User: What is the target, and where does the binder sit?

Advisor: It is orotidine 5'-phosphate decarboxylase from the Microgenomates group, an enzyme of pyrimidine synthesis. The site is mainly its C-terminal helix and neighbouring loops. Every structure and outcome here is a prediction, with no binding measurements behind it.

User: The target sequence is MSERLLYVALDLNEQGKNLSLAEQLAEVGGQFGYKINADHYSLWGLPYVQELQRHRRPIFVDLKLNNGPRTMTRILAPLAETGVNHSNVWALAERLITPTVEALRQIEGSQLKVLGVTVTSRFDEEYCQRHFGRSLDATVKHFTEVALDVGCDGVILPGTCLSAIRDIETVKLVSGVRPLGLVGDSAQQREVITPQEAIANGANILVCGSPIYKSANPVVALETILSQMAVN

The starting minibinder is SKEQDALYEQLHKAFQEAIENIYQTHKKSGGKLSKEELMARMVAAVKKFLELLEKAKNGELTSDDIAAFASLNQ

Structure prediction before any mutation:
């Protein structure tokens, strides 16, 4: 059984509010860390990352890069040097990923893992048929295989697509997780999977944002999600 | 059925209250309830909730089930 990790998406609009949220959550027991969206990294940079690192929790800088190796290496190397735990590239960058992963592995003491993005939650069946000539599940499987072949440390996929790669052994980070019994527990949302279902279907890492930061009590929300991940 | 839908909503309310009560017990304990014990209590509540959700899915949930659940998590 792989270790389970939750990334809390700090998606509030102001740096101070995200820092305050992270501090509020820092002492909660369990395996969780913080996710920084690309726009916040662009705006606030490494000083913001370093402020969050004071809590001694894992950090995921969610960049979804799709560039040449020089550019991706120059962007990711400072994250590796600072001690960030996860970042990501689009798997469709394909062979351009390999030199970057190799370069990052030469950085002494780095714990950075580079995950390959297969699709995002906005890639529906029609989109995948039109652009890739594949079903959604087949697209996720294809890009999972590409990501692993080129040297990614795991993949990112929608939780509802976990079955498509059930038999592929790798780190699986899923988004679109909707906890049971919290505000926003609505059948109307697409890409819905519970934390327990995601773990049961082979996810290692989950991302959850608004069910936590929009909650009247974010600490209780976080504890609820962690407990739903632990029931298996 | 309308009866099962009502019980489903009552179950969700009971779960939310159980989680809140477990949290408040920890907060009021002044640190006597460890983080591990807090997590264990929440996990136990989640496990029971999932069992009752399965009963609801099969049309077997009763008000006695919900009352028993609420009593365990006071």

Round one swaps E to Y at position 20 and Y to V at position 23.

Advisor: It ranks lower than the start, which remains the reference, our best design so far. In the binder's first helix, Y23 covers target V219 and V220, but the smaller valine reaches only V220. Y20 loses glutamate's faint touch on V220. Reduced hydrophobic cover may be the cost.

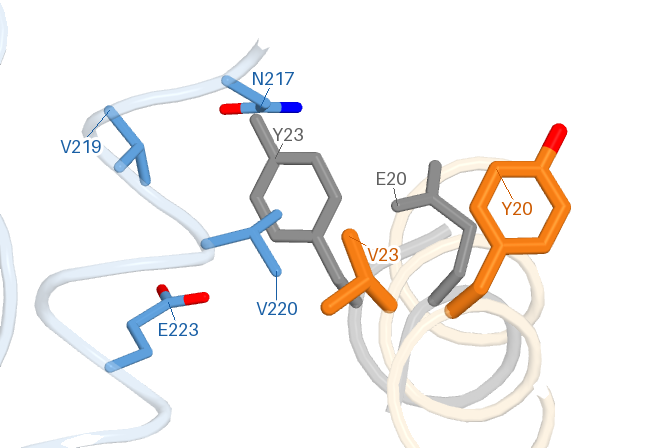
Y to V at position 23 and E to Y at position 20 near target V219 and V220, with old side chains gray, new ones orange and target residues blue. In every panel, a dashed line is a polar contact in that particular model; the text counts only contacts that most of the models share.

User: What about Y to F at position 23 and M to Y at position 42?

Advisor: That ranks far lower, with no reliable placement on the target. Phenylalanine keeps the ring that meets target V219 and V220. In the binder's second helix, flexible M42 lies against target E223, where a rigid ring may fit poorly.

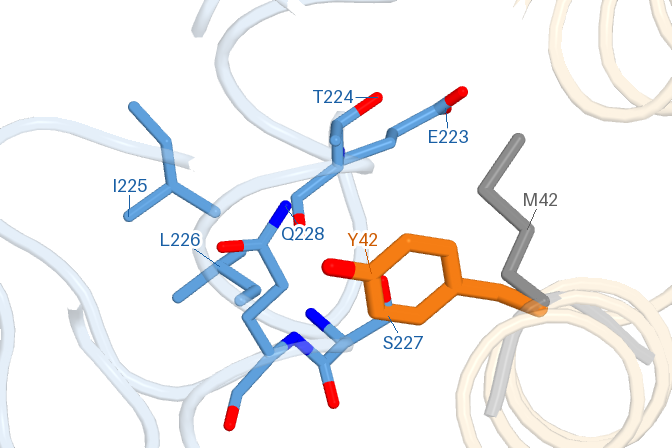
M to Y at position 42, overlaid on the reference pose, near target E223 and S227.

User: Next is F to Y at position 15 with M to V at position 39.

Advisor: The pair ranks far lower and docks uncertainly. Binder F15 rests on target G181 and T224, and M39 on target L226 and S227. Tyrosine adds only a hydroxyl, whereas valine gives up reach, though neither is tested alone.

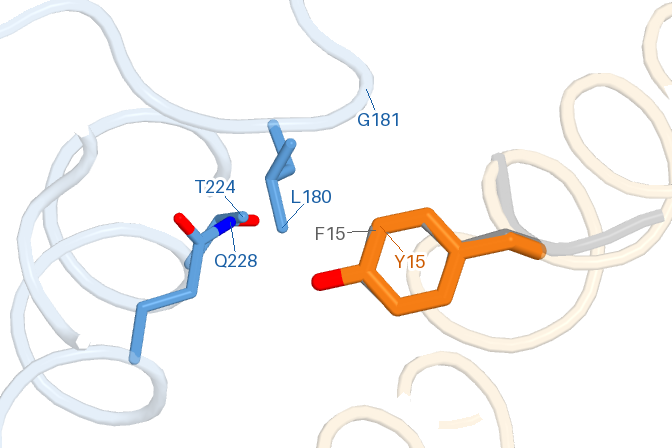
F to Y at position 15, overlaid on the reference pose, near target G181 and T224.

User: And L to I at position 38 with L to P at position 53?

Advisor: Far lower, without a dependable pose. The original leucines only graze target E223 and L180, respectively, so contacts explain little. Proline may disrupt the binder's second helix.

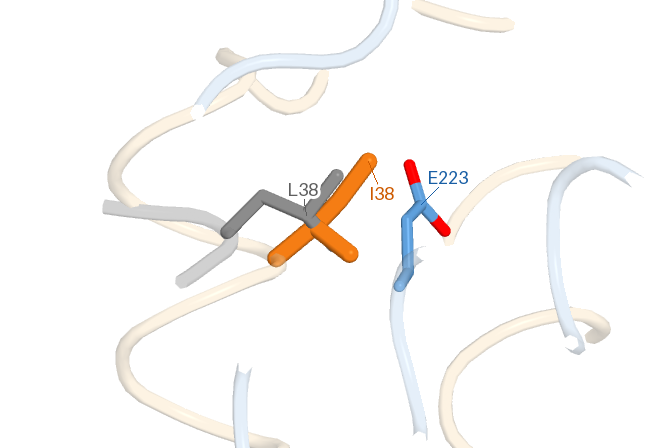
L to I at position 38 beside target E223.

User: Take F to Y at position 15, T to L at position 25, A to N at position 45 and L to P at position 50.

Advisor: These rank far lower, and the pose is unresolved. Binder T25 and A45 have no lasting target contacts, while L50 leans on target Q196. Proline there plausibly distorts the helix, obscuring any effect of Y15.

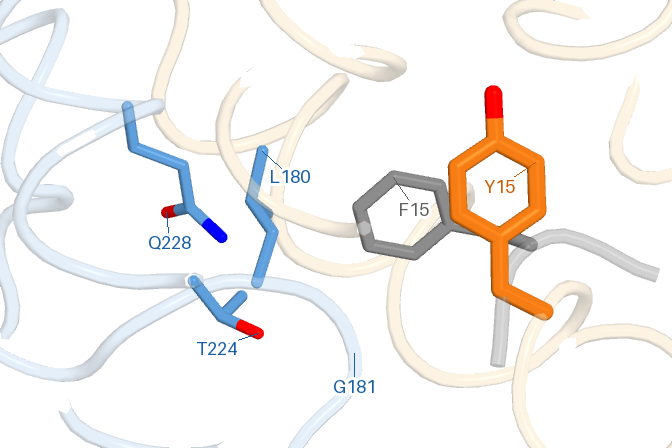
F to Y at position 15, overlaid on the reference pose, near target G181 and Q228.

User: How do M to Y at position 39 and V to T at position 43 fare?

Advisor: They rank far lower, with no trustworthy complex. A ring replaces the flexible chain on target L226 and S227, and threonine puts a hydroxyl where binder V43 meets target S227 and V231. Either could disturb the packing.

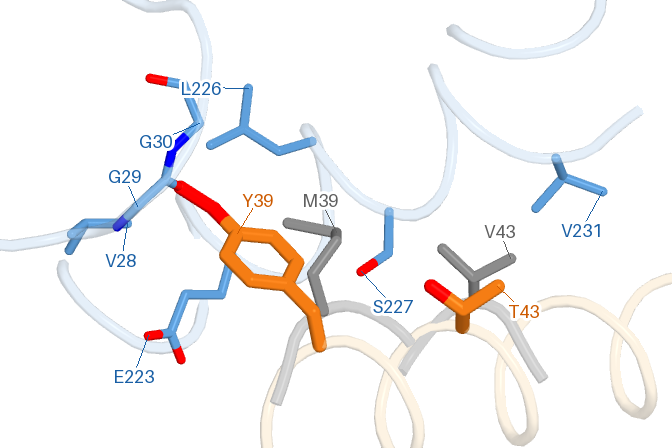
M to Y at position 39 and V to T at position 43 near target L226, S227 and V231.

User: Try F to R at position 15 and Y to G at position 23.

Advisor: The design ranks far lower and finds no clear position. The binder's first helix loses its rings on target T224 and on V219 and V220, probably shedding much hydrophobic contact. Glycine also tends to loosen helices.

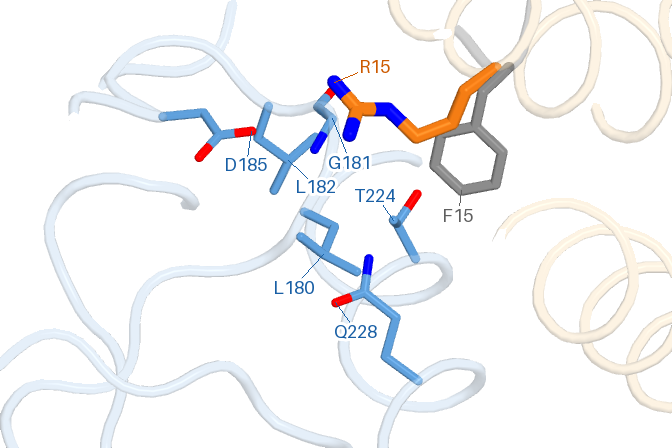
F to R at position 15, overlaid on the reference pose, near target G181 and T224.

User: What of M to V at position 39 and K to W at position 47?

Advisor: Again the ranking is far lower and the docking doubtful. Valine may fall short of target L226, while bulky tryptophan replaces the slender lysine lying on target V231.

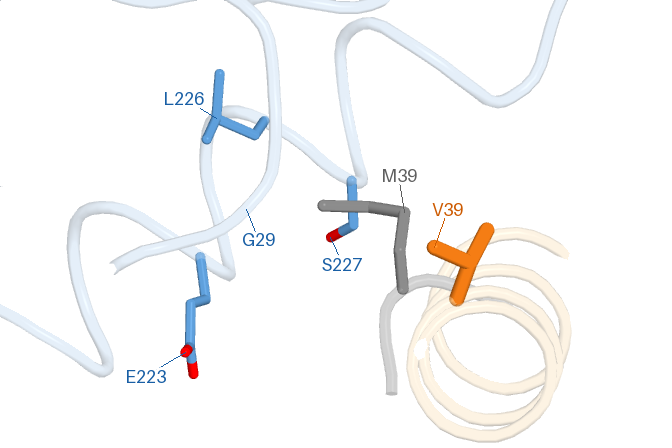
M to V at position 39, overlaid on the reference pose, near target L226 and S227.

User: Now K to N at position 47, F to Y at position 49, L to M at position 50 and L to I at position 53.

Advisor: Together they rank far lower. Binder N47 largely loses lysine's contact with target V231. Yet Y49 keeps target L180 and hydrogen-bonds to D185, M50 adds target V231 to Q196, and I53 settles onto target L180. These contacts don't explain so large a drop.

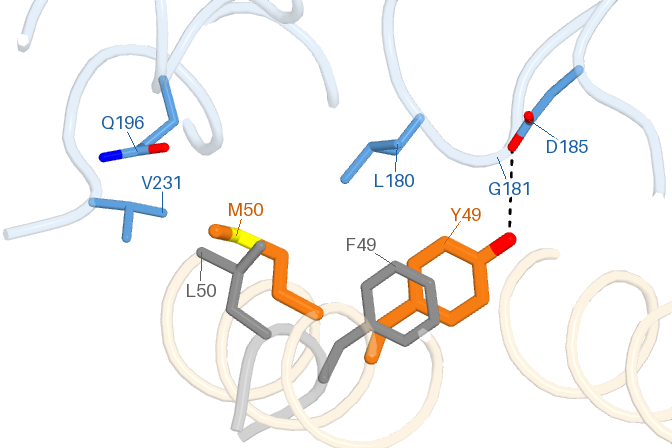
L to M at position 50 and F to Y at position 49 near target L180, D185, Q196 and V231.

User: Consider M to T at position 42, V to S at position 43, L to S at position 50 and L to V at position 53.

Advisor: This ranks far lower, lacking a credible pose. All four side chains shrink and three turn polar, likely thinning the second helix's contact with target E223, S227, V231 and Q196.

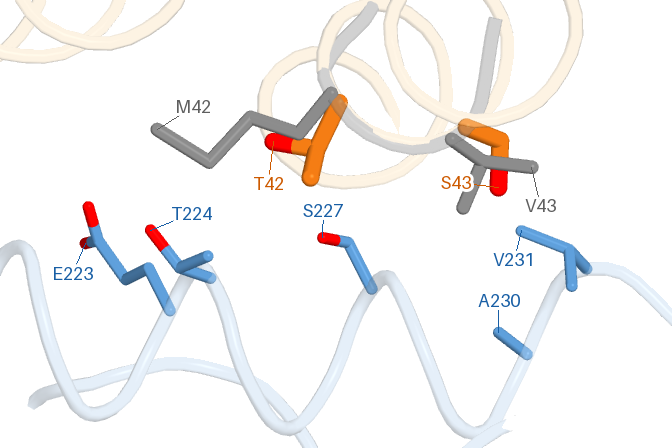
M to T at position 42 and V to S at position 43, overlaid on the reference pose, near target E223, S227 and V231.

User: And M to S at position 39 with L to A at position 50?

Advisor: Far lower too, with placement uncertain. The short replacements probably leave gaps at target L226 and Q196, which the original chains reach.

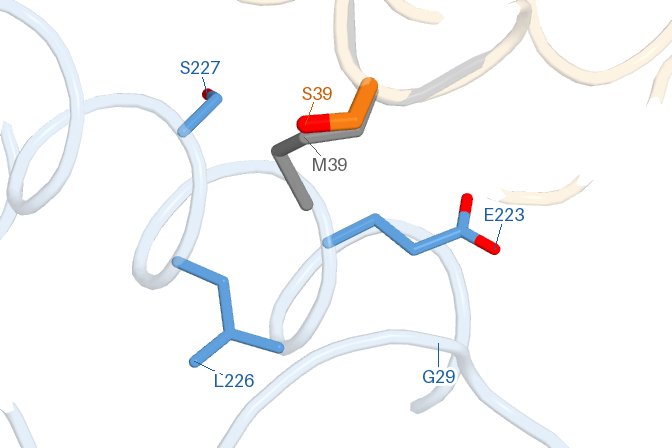
M to S at position 39, overlaid on the reference pose, near target L226 and S227.

User: Next come I to W at position 19 and M to R at position 39.

Advisor: The variant ranks far lower and has no settled pose. Binder I19 just brushes target V220 and T224, but tryptophan may overfill that space. Arginine keeps methionine's length and adds charge, and its share is unclear.

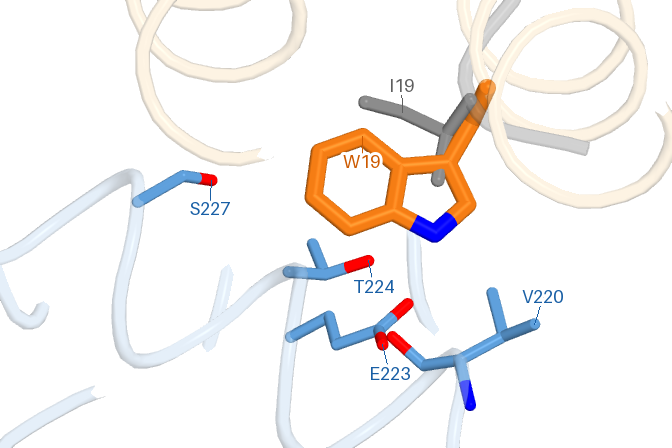
I to W at position 19, overlaid on the reference pose, near target V220 and T224.

User: What about H to S at position 12 and M to R at position 39?

Advisor: This ranks higher and becomes the reference. Binder R39 retains target L226 and S227, adding a salt bridge to E223 and hydrogen bonds to S227 and the G29 backbone. Its long stem and charged tip seem to suit this mixed surface, casting suspicion on W19 last round. Binder S12, like histidine, only skims target G181, so arginine is the likelier contributor. Elsewhere, binder Y8 gains target D185 and S186, binder D5 pairs with target R190, and binder K35 loses its salt bridge to target E27.

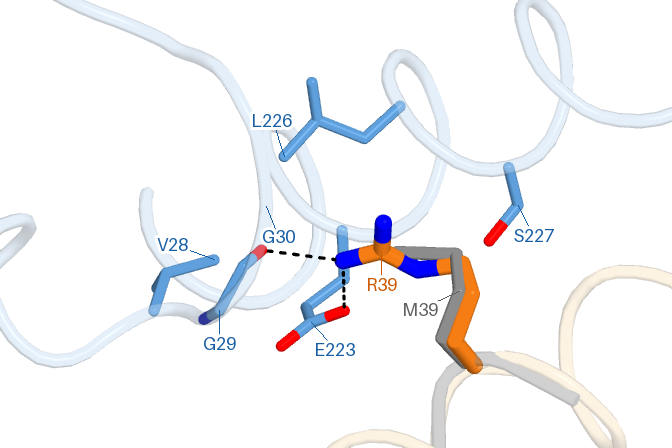
M to R at position 39 near target G29, E223, L226 and S227.

User: Take Y to H at position 8, Y to T at position 23, K to D at position 35 and M to Y at position 42.

Advisor: These rank far lower, with no convincing pose. Binder Y8's hydrogen bond and Y23's packing are both at risk, and Y42 returns. Aspartate also replaces the lysine bonded to target E27's backbone, possibly repelling that glutamate.

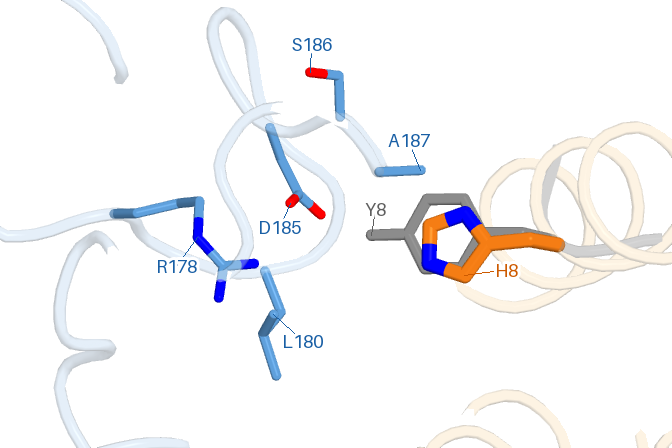
Y to H at position 8, overlaid on the reference pose, near target D185 and S186.

User: How about I to M at position 19 and K to R at position 47?

Advisor: The pair ranks higher, and both swaps carry forward. Binder R47 stays on target V231 and adds a hydrogen bond to its backbone, plausibly helped by arginine's extra donors. Binder M19 keeps target T224 but leaves V220. Binder R39 also bonds to target E223's backbone, while D5's salt bridge disappears.

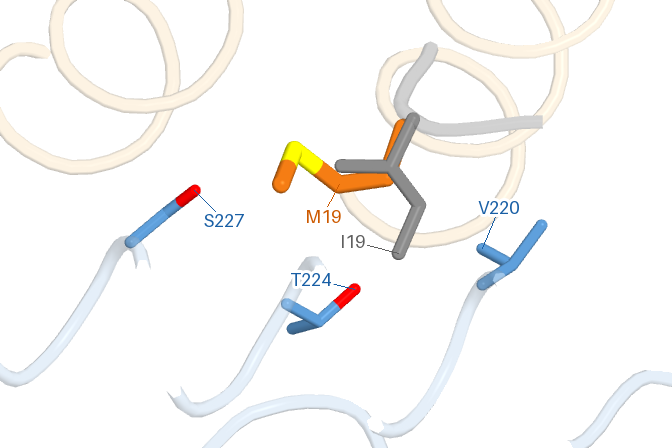
I to M at position 19 near target V220 and T224.

User: Now F to Y at position 15, H to Y at position 26, V to T at position 46 and I to V at position 66.

Advisor: Ranking higher, this set joins the reference. Binder Y15 stays on target T224 and trades G181 for a hydrogen bond to Q228. Its earlier setbacks may therefore reflect its partner swaps or the older background. Binder T46 keeps target Q228 and V231 but leaves S227, and positions 26 and 66 remain without steady contacts. No swap earns sole credit.

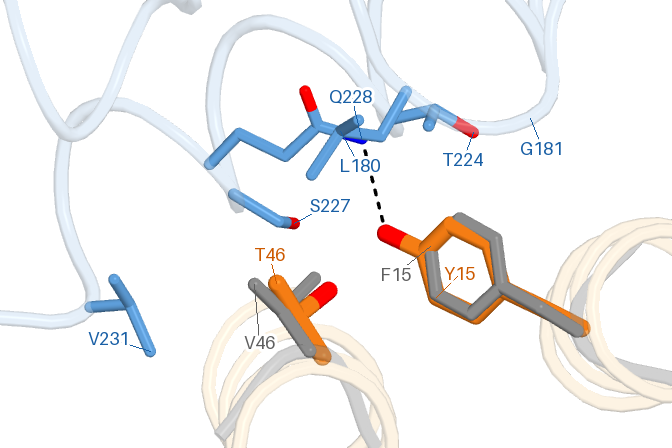
F to Y at position 15 and V to T at position 46 near target T224, Q228 and V231.

User: What of Q to D at position 16, E to W at position 20, R to W at position 39 and L to M at position 50?

Advisor: They rank far lower. Binder D16 loses the hydrogen bond to target G181's backbone, and W20 replaces one to target N217 with packing. Binder W39 covers target L226, S227 and A230 but forfeits the bonds to G29 and E223. Binder M50 shifts from target Q196 to L180, and V43 and R47 lose contacts too. Packing apparently cannot replace those polar links.

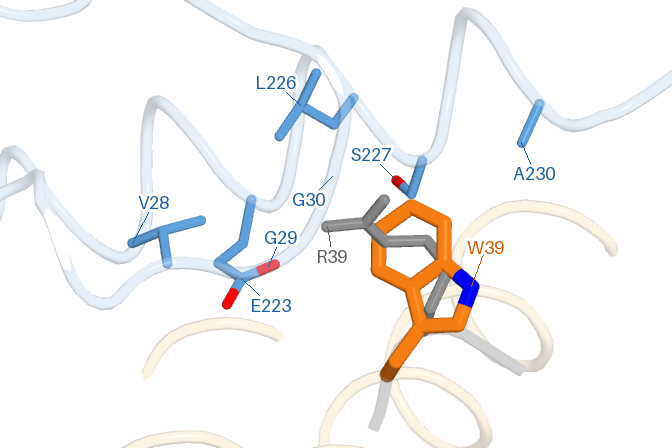
R to W at position 39 near target G29, E223, L226 and A230.

User: And E to L at position 20, M to K at position 42, V to A at position 43 and R to K at position 47?

Advisor: The result ranks far lower. Binder L20 cannot hydrogen-bond to target N217, and A43 and K47 both release target V231. Binder K42 lies against target E223 without a salt bridge, while R39 loses G29, E223 and L226, perhaps through competition between the positive charges.

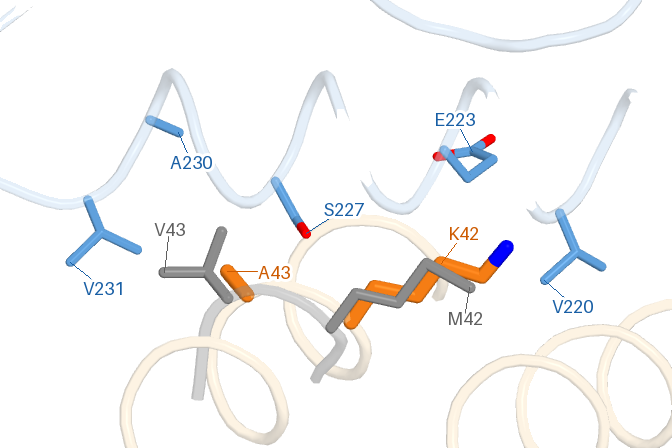
M to K at position 42 and V to A at position 43 near target E223, S227 and V231.

User: Which design is best overall?

Advisor: The one from round sixteen, which ranks far higher than the start and has a confidently predicted interface. It carries S12, Y15, M19, Y26, R39, T46, R47 and V66.

Its sequence is SKEQDALYEQLSKAYQEAMENIYQTYKKSGGKLSKEELRARMVAATRKFLELLEKAKNGELTSDDVAAFASLNQ

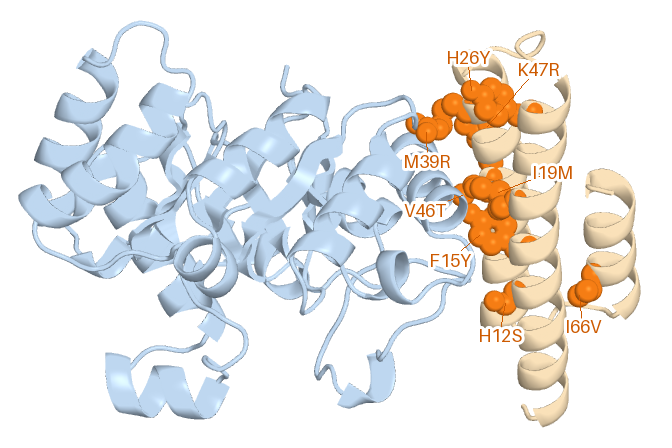
The final complex, with the target pale blue, the binder pale orange and side chains changed from the start as orange spheres.

User: What does this target want from a binder?

Advisor: The predictions favor two helices combining hydrophobic cover with well-placed polar tips. On the binder's first helix, they favor tyrosine at 15 for target T224 and Q228, methionine at 19 for T224, and tyrosine at 23 for V219, V220 and E27. Binder Q16 and E20 supply hydrogen bonds to target G181 and N217.

On the second, they favor arginine at 39 for target G29, E223 and L226, and arginine at 47 for V231. Binder K35 bonds to target E27, while M42, V43, T46, F49, L50 and L53 cover the surface from target E223 to V231, plus L180 and Q196.

Since every round combines swaps, the warnings are inferences: avoid helix prolines, shortened side chains at 23, 39, 43 and 50, and bulky rings at 19, 39, 42 and 47.